Client: What is the target, and where does the antibody sit on it?

Consultant: It is a tail fiber assembly protein from Pseudomonadota. The site centers on a helix with an exposed hydrophobic patch and charged residues nearby. All structures and binding outcomes here are computational estimates, not measurements.

Client: These are the sequences.

Target: MFALWVEEDGRFAFAEQDNGGVSIDDDVYRELFAGQERGLQIVKGADGLPTLGEQSHPPEHIRLELLLRQKAAKVETATSRIVPLQDAVDLGIASAAETAALTEWKRYRVELNGLDVTTEPVEWPEEPGQ

Starting antibody Fv: VH: EVQLQQSGPELVKPGASVKISCKASGYIFTAHVMNWVKQSHGKSLEWIGDIDPGDGETSYNQKFKARATLTVDKSSSTAYMELRSLTSEDSAVYYCVKLNQYFGFVSIFHVWGTGTTVTVSS VL: DIVMTQSPASLAVSLGQRATISCRASKSLLYNGINYLHWYQQKPGQPPKLLIYLAEFLQSGVPVRFSGSGSGTDFTLNIHPVEEEDVATYYCQHTRESPPTFGSGTKLEIK

Predicted starting complex, target first:
Amino acid sequence: MFALWVEEDGRFAFAEQDNGGVSIDDDVYRELFAGQERGLQIVKGADGLPTLGEQSHPPEHIRLELLLRQKAAKVETATSRIVPLQDAVDLGIASAAETAALTEWKRYRVELNGLDVTTEPVEWPEEPGQ
Amino acid sequence: EVQLQQSGPELVKPGASVKISCKASGYIFTAHVMNWVKQSHGKSLEWIGDIDPGDGETSYNQKFKARATLTVDKSSSTAYMELRSLTSEDSAVYYCVKLNQYFGFVSIFHVWGTGTTVTVSS
Amino acid sequence: DIVMTQSPASLAVSLGQRATISCRASKSLLYNGINYLHWYQQKPGQPPKLLIYLAEFLQSGVPVRFSGSGSGTDFTLNIHPVEEEDVATYYCQHTRESPPTFGSGTKLEIK
């Protein structure tokens, strides 16, 4: 069995064929997975080999990727709300409520674009009351 | 190591109640929500509800709300699920499940208990 | 409630080949760029074990021959190459909203 540390995933990839990782005995492989069924986590040891540790959060790079997806999705939502409101204002047919909503959604989108998701906790701006 | 040890099999009559225990070890019991899941004939899985062991707050699937009661005993790190007014449709395996919150915002059913078989027979 | 539909109900695959399992949700599981869909493996006599979370991410210690894909309402679990130890029932589950619900399962066998 071969164990390759995948930095971008923060985990080991296991394969029977040489995947560029380190060779480990099948007994070690079975022990690692048995420990996982008991609630332990397979982690990178100080020697770079897979070992059992206390269960922790999944890899940080996956967390950051998901936060960036959330930010992009929230910006897209704001844009989809802004476009028809802006059209109504541009044509001179927007109601007072529509003009106010446009300002609130634009402010929200500006706040989103300036948000640094690499800090904890991430303080998401409040979505307009709609 | 995180473990959820459940009580043994139950054979009960229709109309009776059953109370299943789930003893937790290897983590801080009050820091993680406990869920309960029903599995009929090893096929379909249904969420029954959850309980926050820290404050005792519960949420129930509407399907079970009238008949199920979730409780905890902090001193023994044990969660309980009581199901009342049993019918043959309640014959199933019941699991407790420790909730893991990944990334601070995703709740995932990660550690499952050993399971408790309930058989409702006249 | 969101209804989760799995197909096929059972699947027989030769060792070393690809197994493909489908899961469809009655409502989109995509929220703020994240798909709230998870895959579980249940071997006979054991509780379910998490394989894949958020549609595509492998749980720690799960072999890379398992992979998940899909978005919105349509999701796929792939096992390639299939090994003897993969004989199990596989379930999809959503956590998009309460109550979380599960698919009816897909039983994988070696032919």

How does it make contact?

Consultant: H: and L: mark the heavy and light chains, each numbered sequentially; target residues have no prefix. CDR-H3 and the light chain's first two CDRs cover the helix at I62, L66, R69 and Q70, and CDR-H3 also reaches P58 in the preceding loop. This design is our initial template, the best so far, against which a mutant is judged.

Client: What happens with H:F103->L and L:E56->D?

Consultant: Predicted affinity is lower. In CDR-H3, leucine keeps R63 and L66 and adds L67, but gives up the ring's contacts with P58 and I62. The CDR-L2 aspartate retains the R69 salt bridge. The pose shifts and CDR-L1 loses its packing on Q70, though neither mutation can be blamed alone.

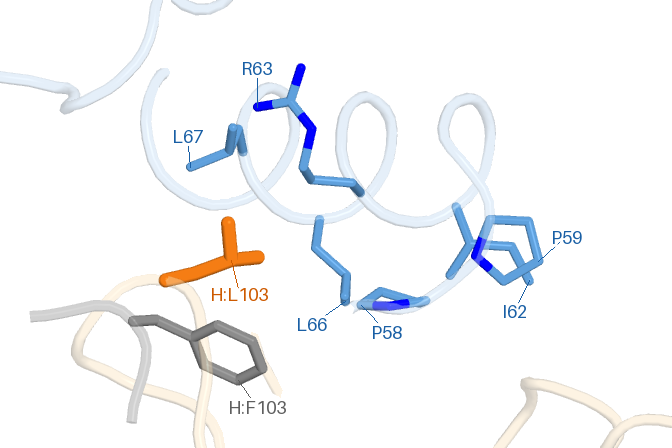
H:F103->L near P58, I62, R63, L66 and L67, with the old side chain gray, the new one orange and target residues blue. These views use one predicted model apiece and draw its polar contacts as dashes; the discussion ignores those that don't recur across predictions.

Client: How about L:G33->Y with L:I34->M, in CDR-L1?

Consultant: The pair is predicted to impair binding severely. Where glycine only grazed the helix, tyrosine packs against R69, A72 and A73 and hydrogen-bonds to E76. However, methionine keeps only L66, dropping Q70, and L:N32 leaves Q70 and K74. The added bulk may displace the loop.

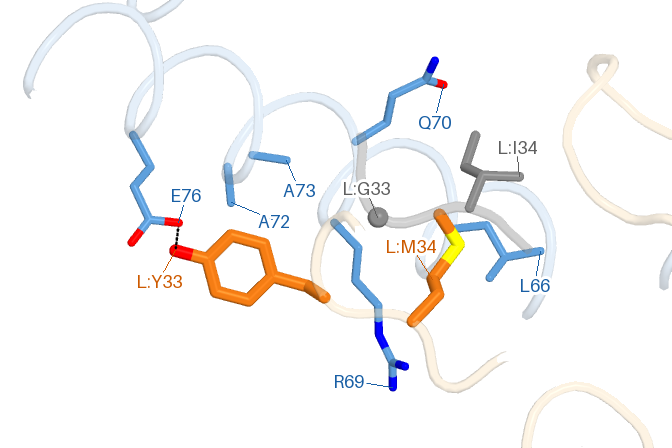
L:G33->Y and L:I34->M beside L66, R69, Q70, A72, A73 and E76.

Client: And L:L58->E with L:S60->G?

Consultant: Predicted affinity is about unchanged, so the template stays. In CDR-L2, L:58 has no steady contact either way, and L:60 merely brushes the target as serine or glycine.

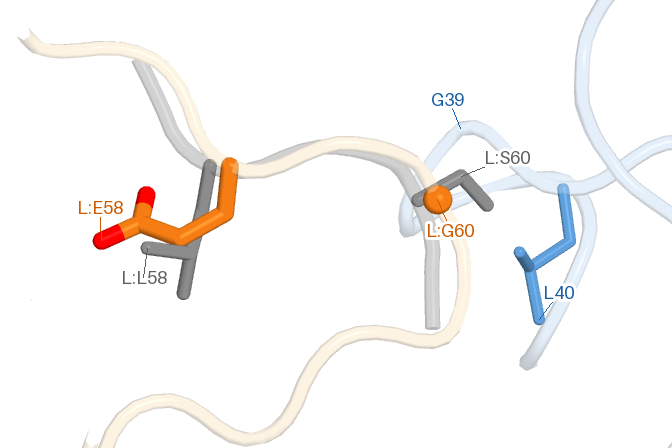
L:S60->G and L:L58->E near G39 and L40, with the old binder overlaid on the new pose.

Client: What does L:N32->D do alongside L:E56->D?

Consultant: This mutant is superior by the score and becomes the template. Asparagine simply rested against Q70 and K74; aspartate hydrogen-bonds to Q70 and forms a salt bridge with K74. L:D56 holds R69, while L:F57 gains E65 and R69. Pairing an acid with the lysine is a plausible benefit, but the mutations are not separated.

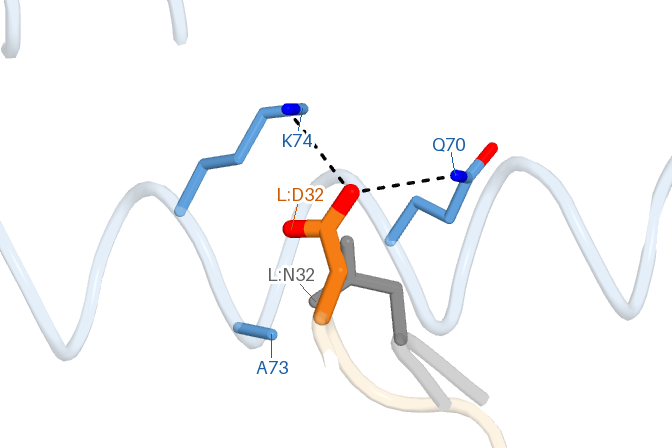
L:N32->D beside Q70, A73 and K74.

Client: What about H:F105->M with L:D56->E?

Consultant: Predicted affinity is lower. The CDR-H3 phenylalanine lay against L66, L67 and Q70, whereas methionine only skims Q70. Glutamate still pairs with R69, but the longer side chain comes close to the like-charged E65. Lost packing and repulsion could both contribute.

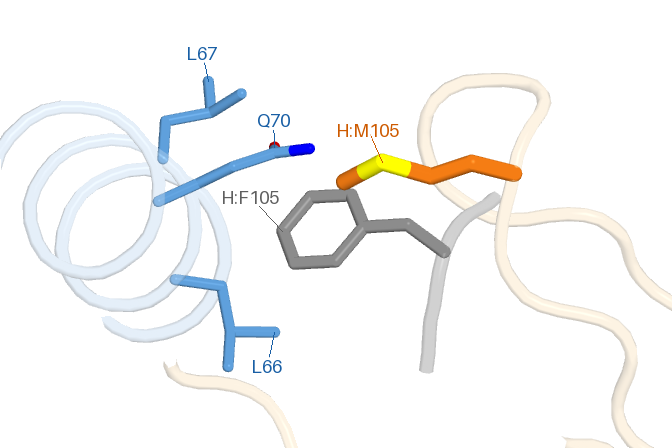
H:F105->M beside L66, L67 and Q70.

Client: Suppose H:F103->L comes with L:Q59->E?

Consultant: It is level with the template by the score, and is not kept. Leucine retains R63 and L66 while losing P58, which suggests the ring is dispensable. L:59, in CDR-L2, has no steady contact before or after.

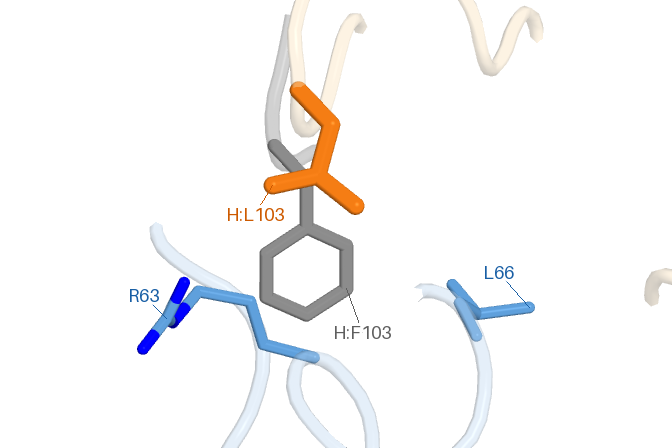
H:F103->L near R63 and L66, with the old binder overlaid on the new pose.

Client: How do L:D32->L and L:F57->V fare?

Consultant: They are predicted to impair binding. Leucine can supply neither the Q70 hydrogen bond nor the K74 salt bridge. In CDR-L2, phenylalanine spanned I62, E65, L66 and R69, but the small valine reaches only I62. Either loss could matter.

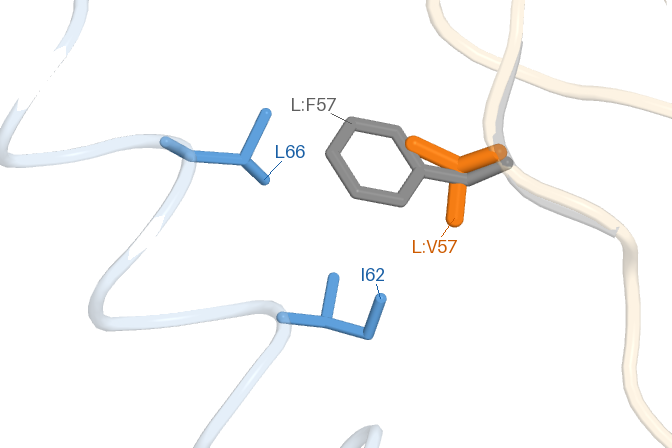
L:F57->V near I62 and L66, with the old binder overlaid on the new pose.

Client: And H:F103->L together with H:F105->T?

Consultant: Predicted affinity is higher, making this the template. Leucine trades P58 and R63 for L67 and keeps L66, while threonine gives up the phenylalanine's steady contacts. The pose shifts, bringing H:S25 onto A46, H:I28 onto Q41 and H:H32 from E54 to S56. Removing both rings may let the heavy chain settle differently; the local contacts alone do not explain the gain.

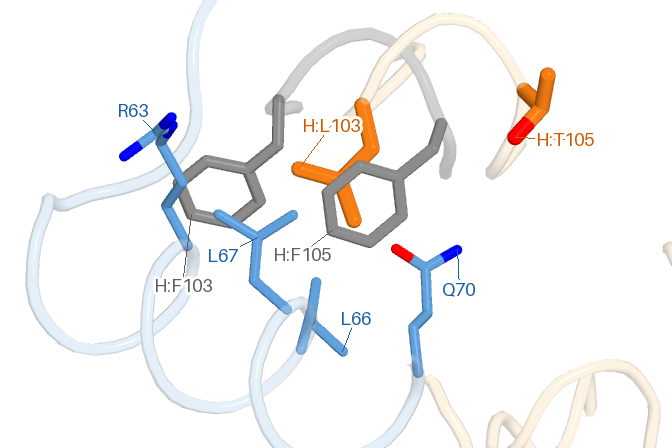
H:F103->L and H:F105->T near R63, L66, L67 and Q70, with the old binder overlaid on the new pose.

Client: What of H:A31->N and H:V33->P, in CDR-H1?

Consultant: They are predicted to leave binding much the same, and are not carried forward. Neither position touches the target steadily, before or after. The A46 and Q41 contacts disappear without evident cost, so those may be secondary.

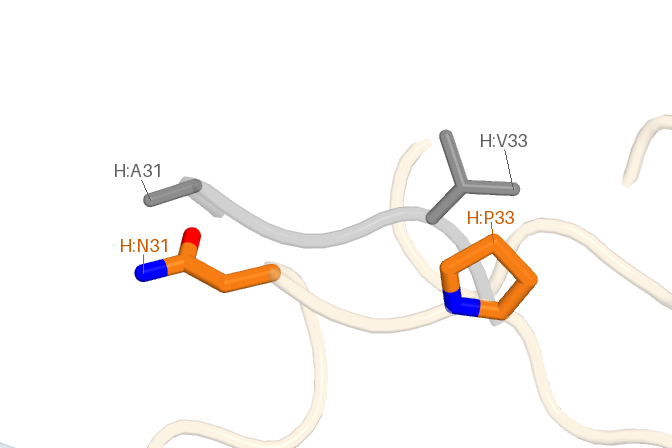
H:A31->N and H:V33->P, with no target residue close enough to draw.

Client: Does H:S107->P with L:I34->L change anything?

Consultant: Predicted affinity is similar, and the template stands. H:107, in CDR-H3, remains without steady contact. Leucine preserves isoleucine's packing on L66 and Q70 and adds R69, so either branched side chain seems to fit.

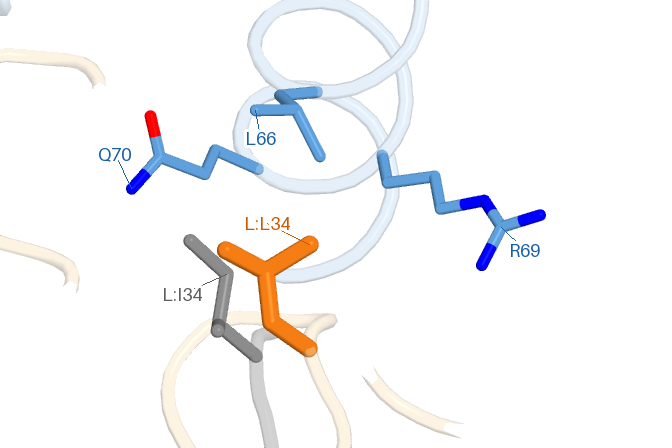
L:I34->L beside L66, R69 and Q70.

Client: What about H:H110->A plus L:D56->E?

Consultant: That mutant is inferior by the score. Alanine removes a faint CDR-H3 contact with E54, and glutamate maintains the R69 bridge, but the shifted heavy chain loses its packing on A46, Q41 and, through H:H32, S56. Both mutants restoring glutamate fall behind, hinting that the shorter acid suits this template, although each carries another mutation.

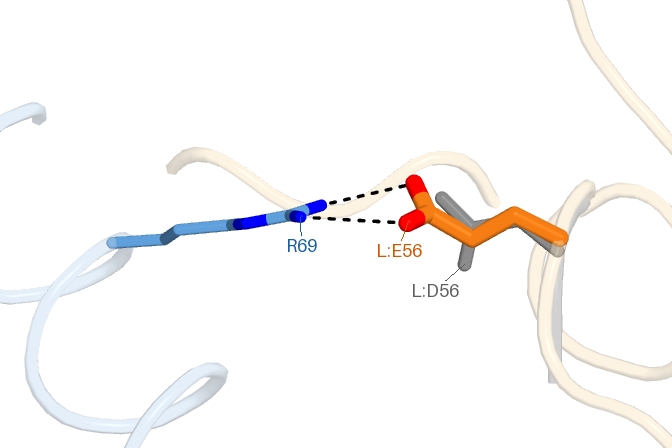
L:D56->E near R69, with the old binder overlaid on the new pose.

Client: How does H:I28->Y do with L:D32->E?

Consultant: Predicted affinity is lower. In CDR-H1, tyrosine exchanges Q41 for packing on W5, G10 and V43, plus a hydrogen bond to the G10 backbone. Glutamate keeps the K74 bridge but loses Q70. Aspartate's length may be what lets it serve both partners.

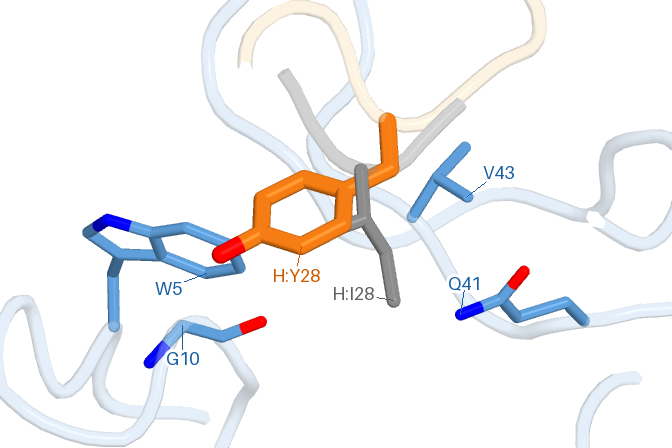
H:I28->Y among W5, G10, Q41 and V43.

Client: And H:L103->F with L:D56->Y?

Consultant: They are predicted to impair binding greatly. Phenylalanine keeps L66 and L67 and adds R63, while tyrosine lies against R69 without the charge for a salt bridge. Contacts with A46, Q41 and S56 also go. Since earlier templates accommodated this phenylalanine, the missing acid is the likelier cause.

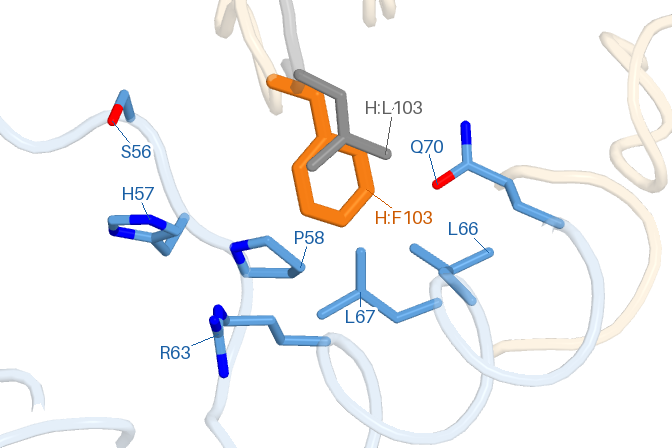
H:L103->F near S56, H57, P58, R63, L66, L67 and Q70.

Client: What follows from H:Y102->D and L:D32->G?

Consultant: Predicted affinity is far lower. The CDR-H3 tyrosine covered H57, P58 and L66; a small, charged aspartate hardly reaches H57. Glycine forfeits the bonds to Q70 and K74. Two separate anchors go at once, so their shares are unknown.

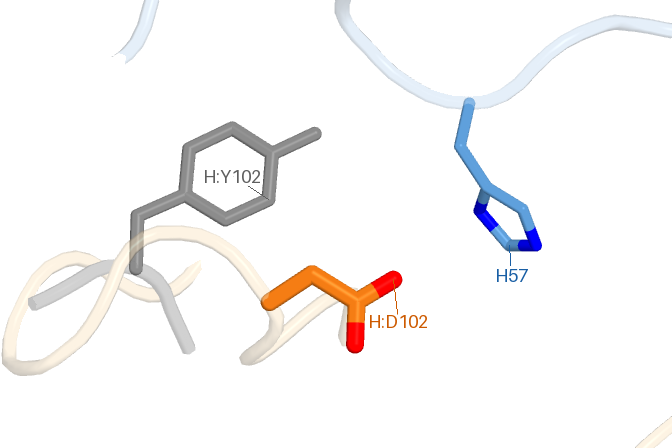
H:Y102->D near H57, with the old binder overlaid on the new pose.

Client: How about L:I34->N and L:F57->W?

Consultant: This mutant is far inferior by the score, and yields no reliable model of the complex. Both original residues packed against L66. Asparagine may be too polar there, or tryptophan too bulky, but no new contacts are available to decide.

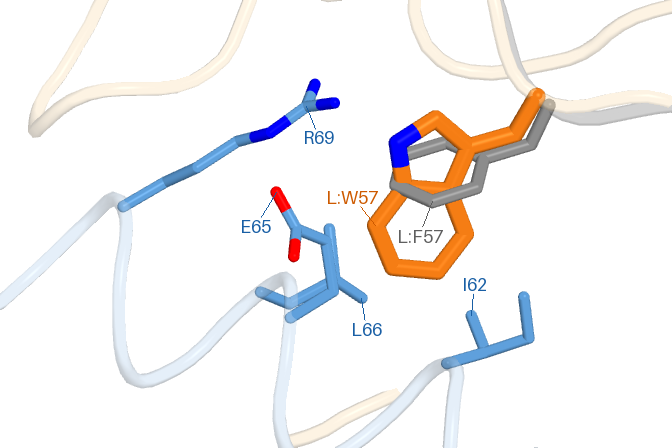
L:F57->W near I62, E65, L66 and R69, with the mutant overlaid on the template's pose.

Client: And H:L103->Y with L:L54->R?

Consultant: Predicted affinity is much lower, and the antibody cannot be placed with confidence. Both leucines contacted L66, the light-chain one from CDR-L2. Arginine would put a charge against that hydrophobic patch, close to R69, and tyrosine adds bulk and a hydroxyl; either might disrupt the fit.

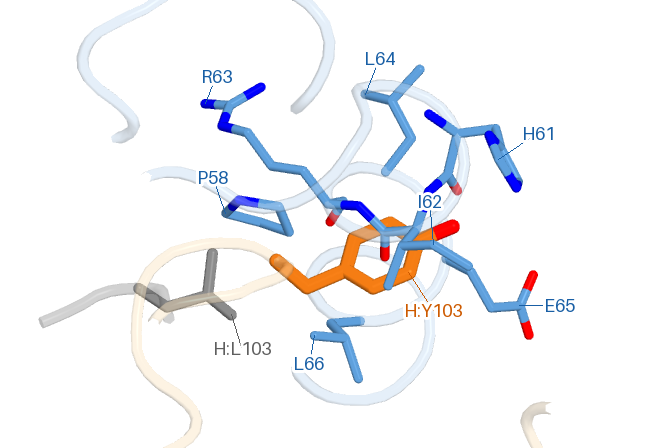
H:L103->Y near P58 and helix residues H61 through L66, with the mutant overlaid on the template's pose.

Client: Which design comes out best overall?

Consultant: The one carrying L:N32->D, L:E56->D, H:F103->L and H:F105->T. Its predicted affinity is higher than the starting antibody's, and its modelled interface is moderately confident.

Final design: VH: EVQLQQSGPELVKPGASVKISCKASGYIFTAHVMNWVKQSHGKSLEWIGDIDPGDGETSYNQKFKARATLTVDKSSSTAYMELRSLTSEDSAVYYCVKLNQYLGTVSIFHVWGTGTTVTVSS VL: DIVMTQSPASLAVSLGQRATISCRASKSLLYDGINYLHWYQQKPGQPPKLLIYLADFLQSGVPVRFSGSGSGTDFTLNIHPVEEEDVATYYCQHTRESPPTFGSGTKLEIK

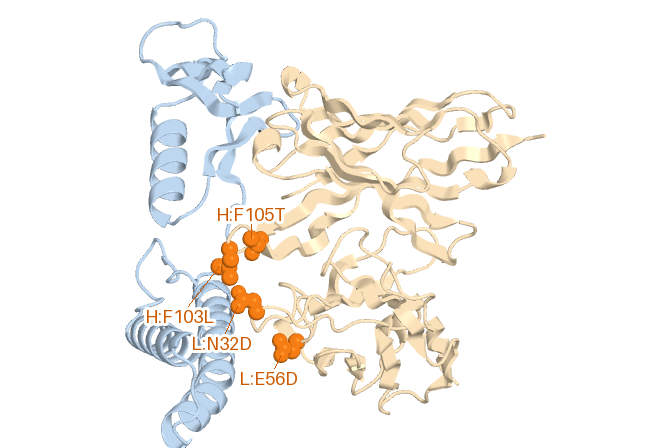
The final complex, with the target pale blue, the binder pale orange and side chains that differ from the start as orange spheres.

Client: So what does this target want from a binder?

Consultant: The predictions favor a hydrophobic cluster around L66, flanked by acids. The cluster uses leucine at H:103 and L:54, isoleucine or leucine at L:34, phenylalanine at L:57, and tyrosine at H:102, which also covers H57 and P58. Aspartate at L:32 serves Q70 and K74, and aspartate at L:56 pairs with R69. H:105 needs no ring when it is threonine beside H:L103.

With the caution that mutations come in pairs, the predictions argue against removing or lengthening those aspartates, shrinking H:Y102 or L:F57, enlarging L:G33, or crowding L66 with bulkier, polar or charged groups. Extra contacts at the rim do not appear to compensate for losses along the helix.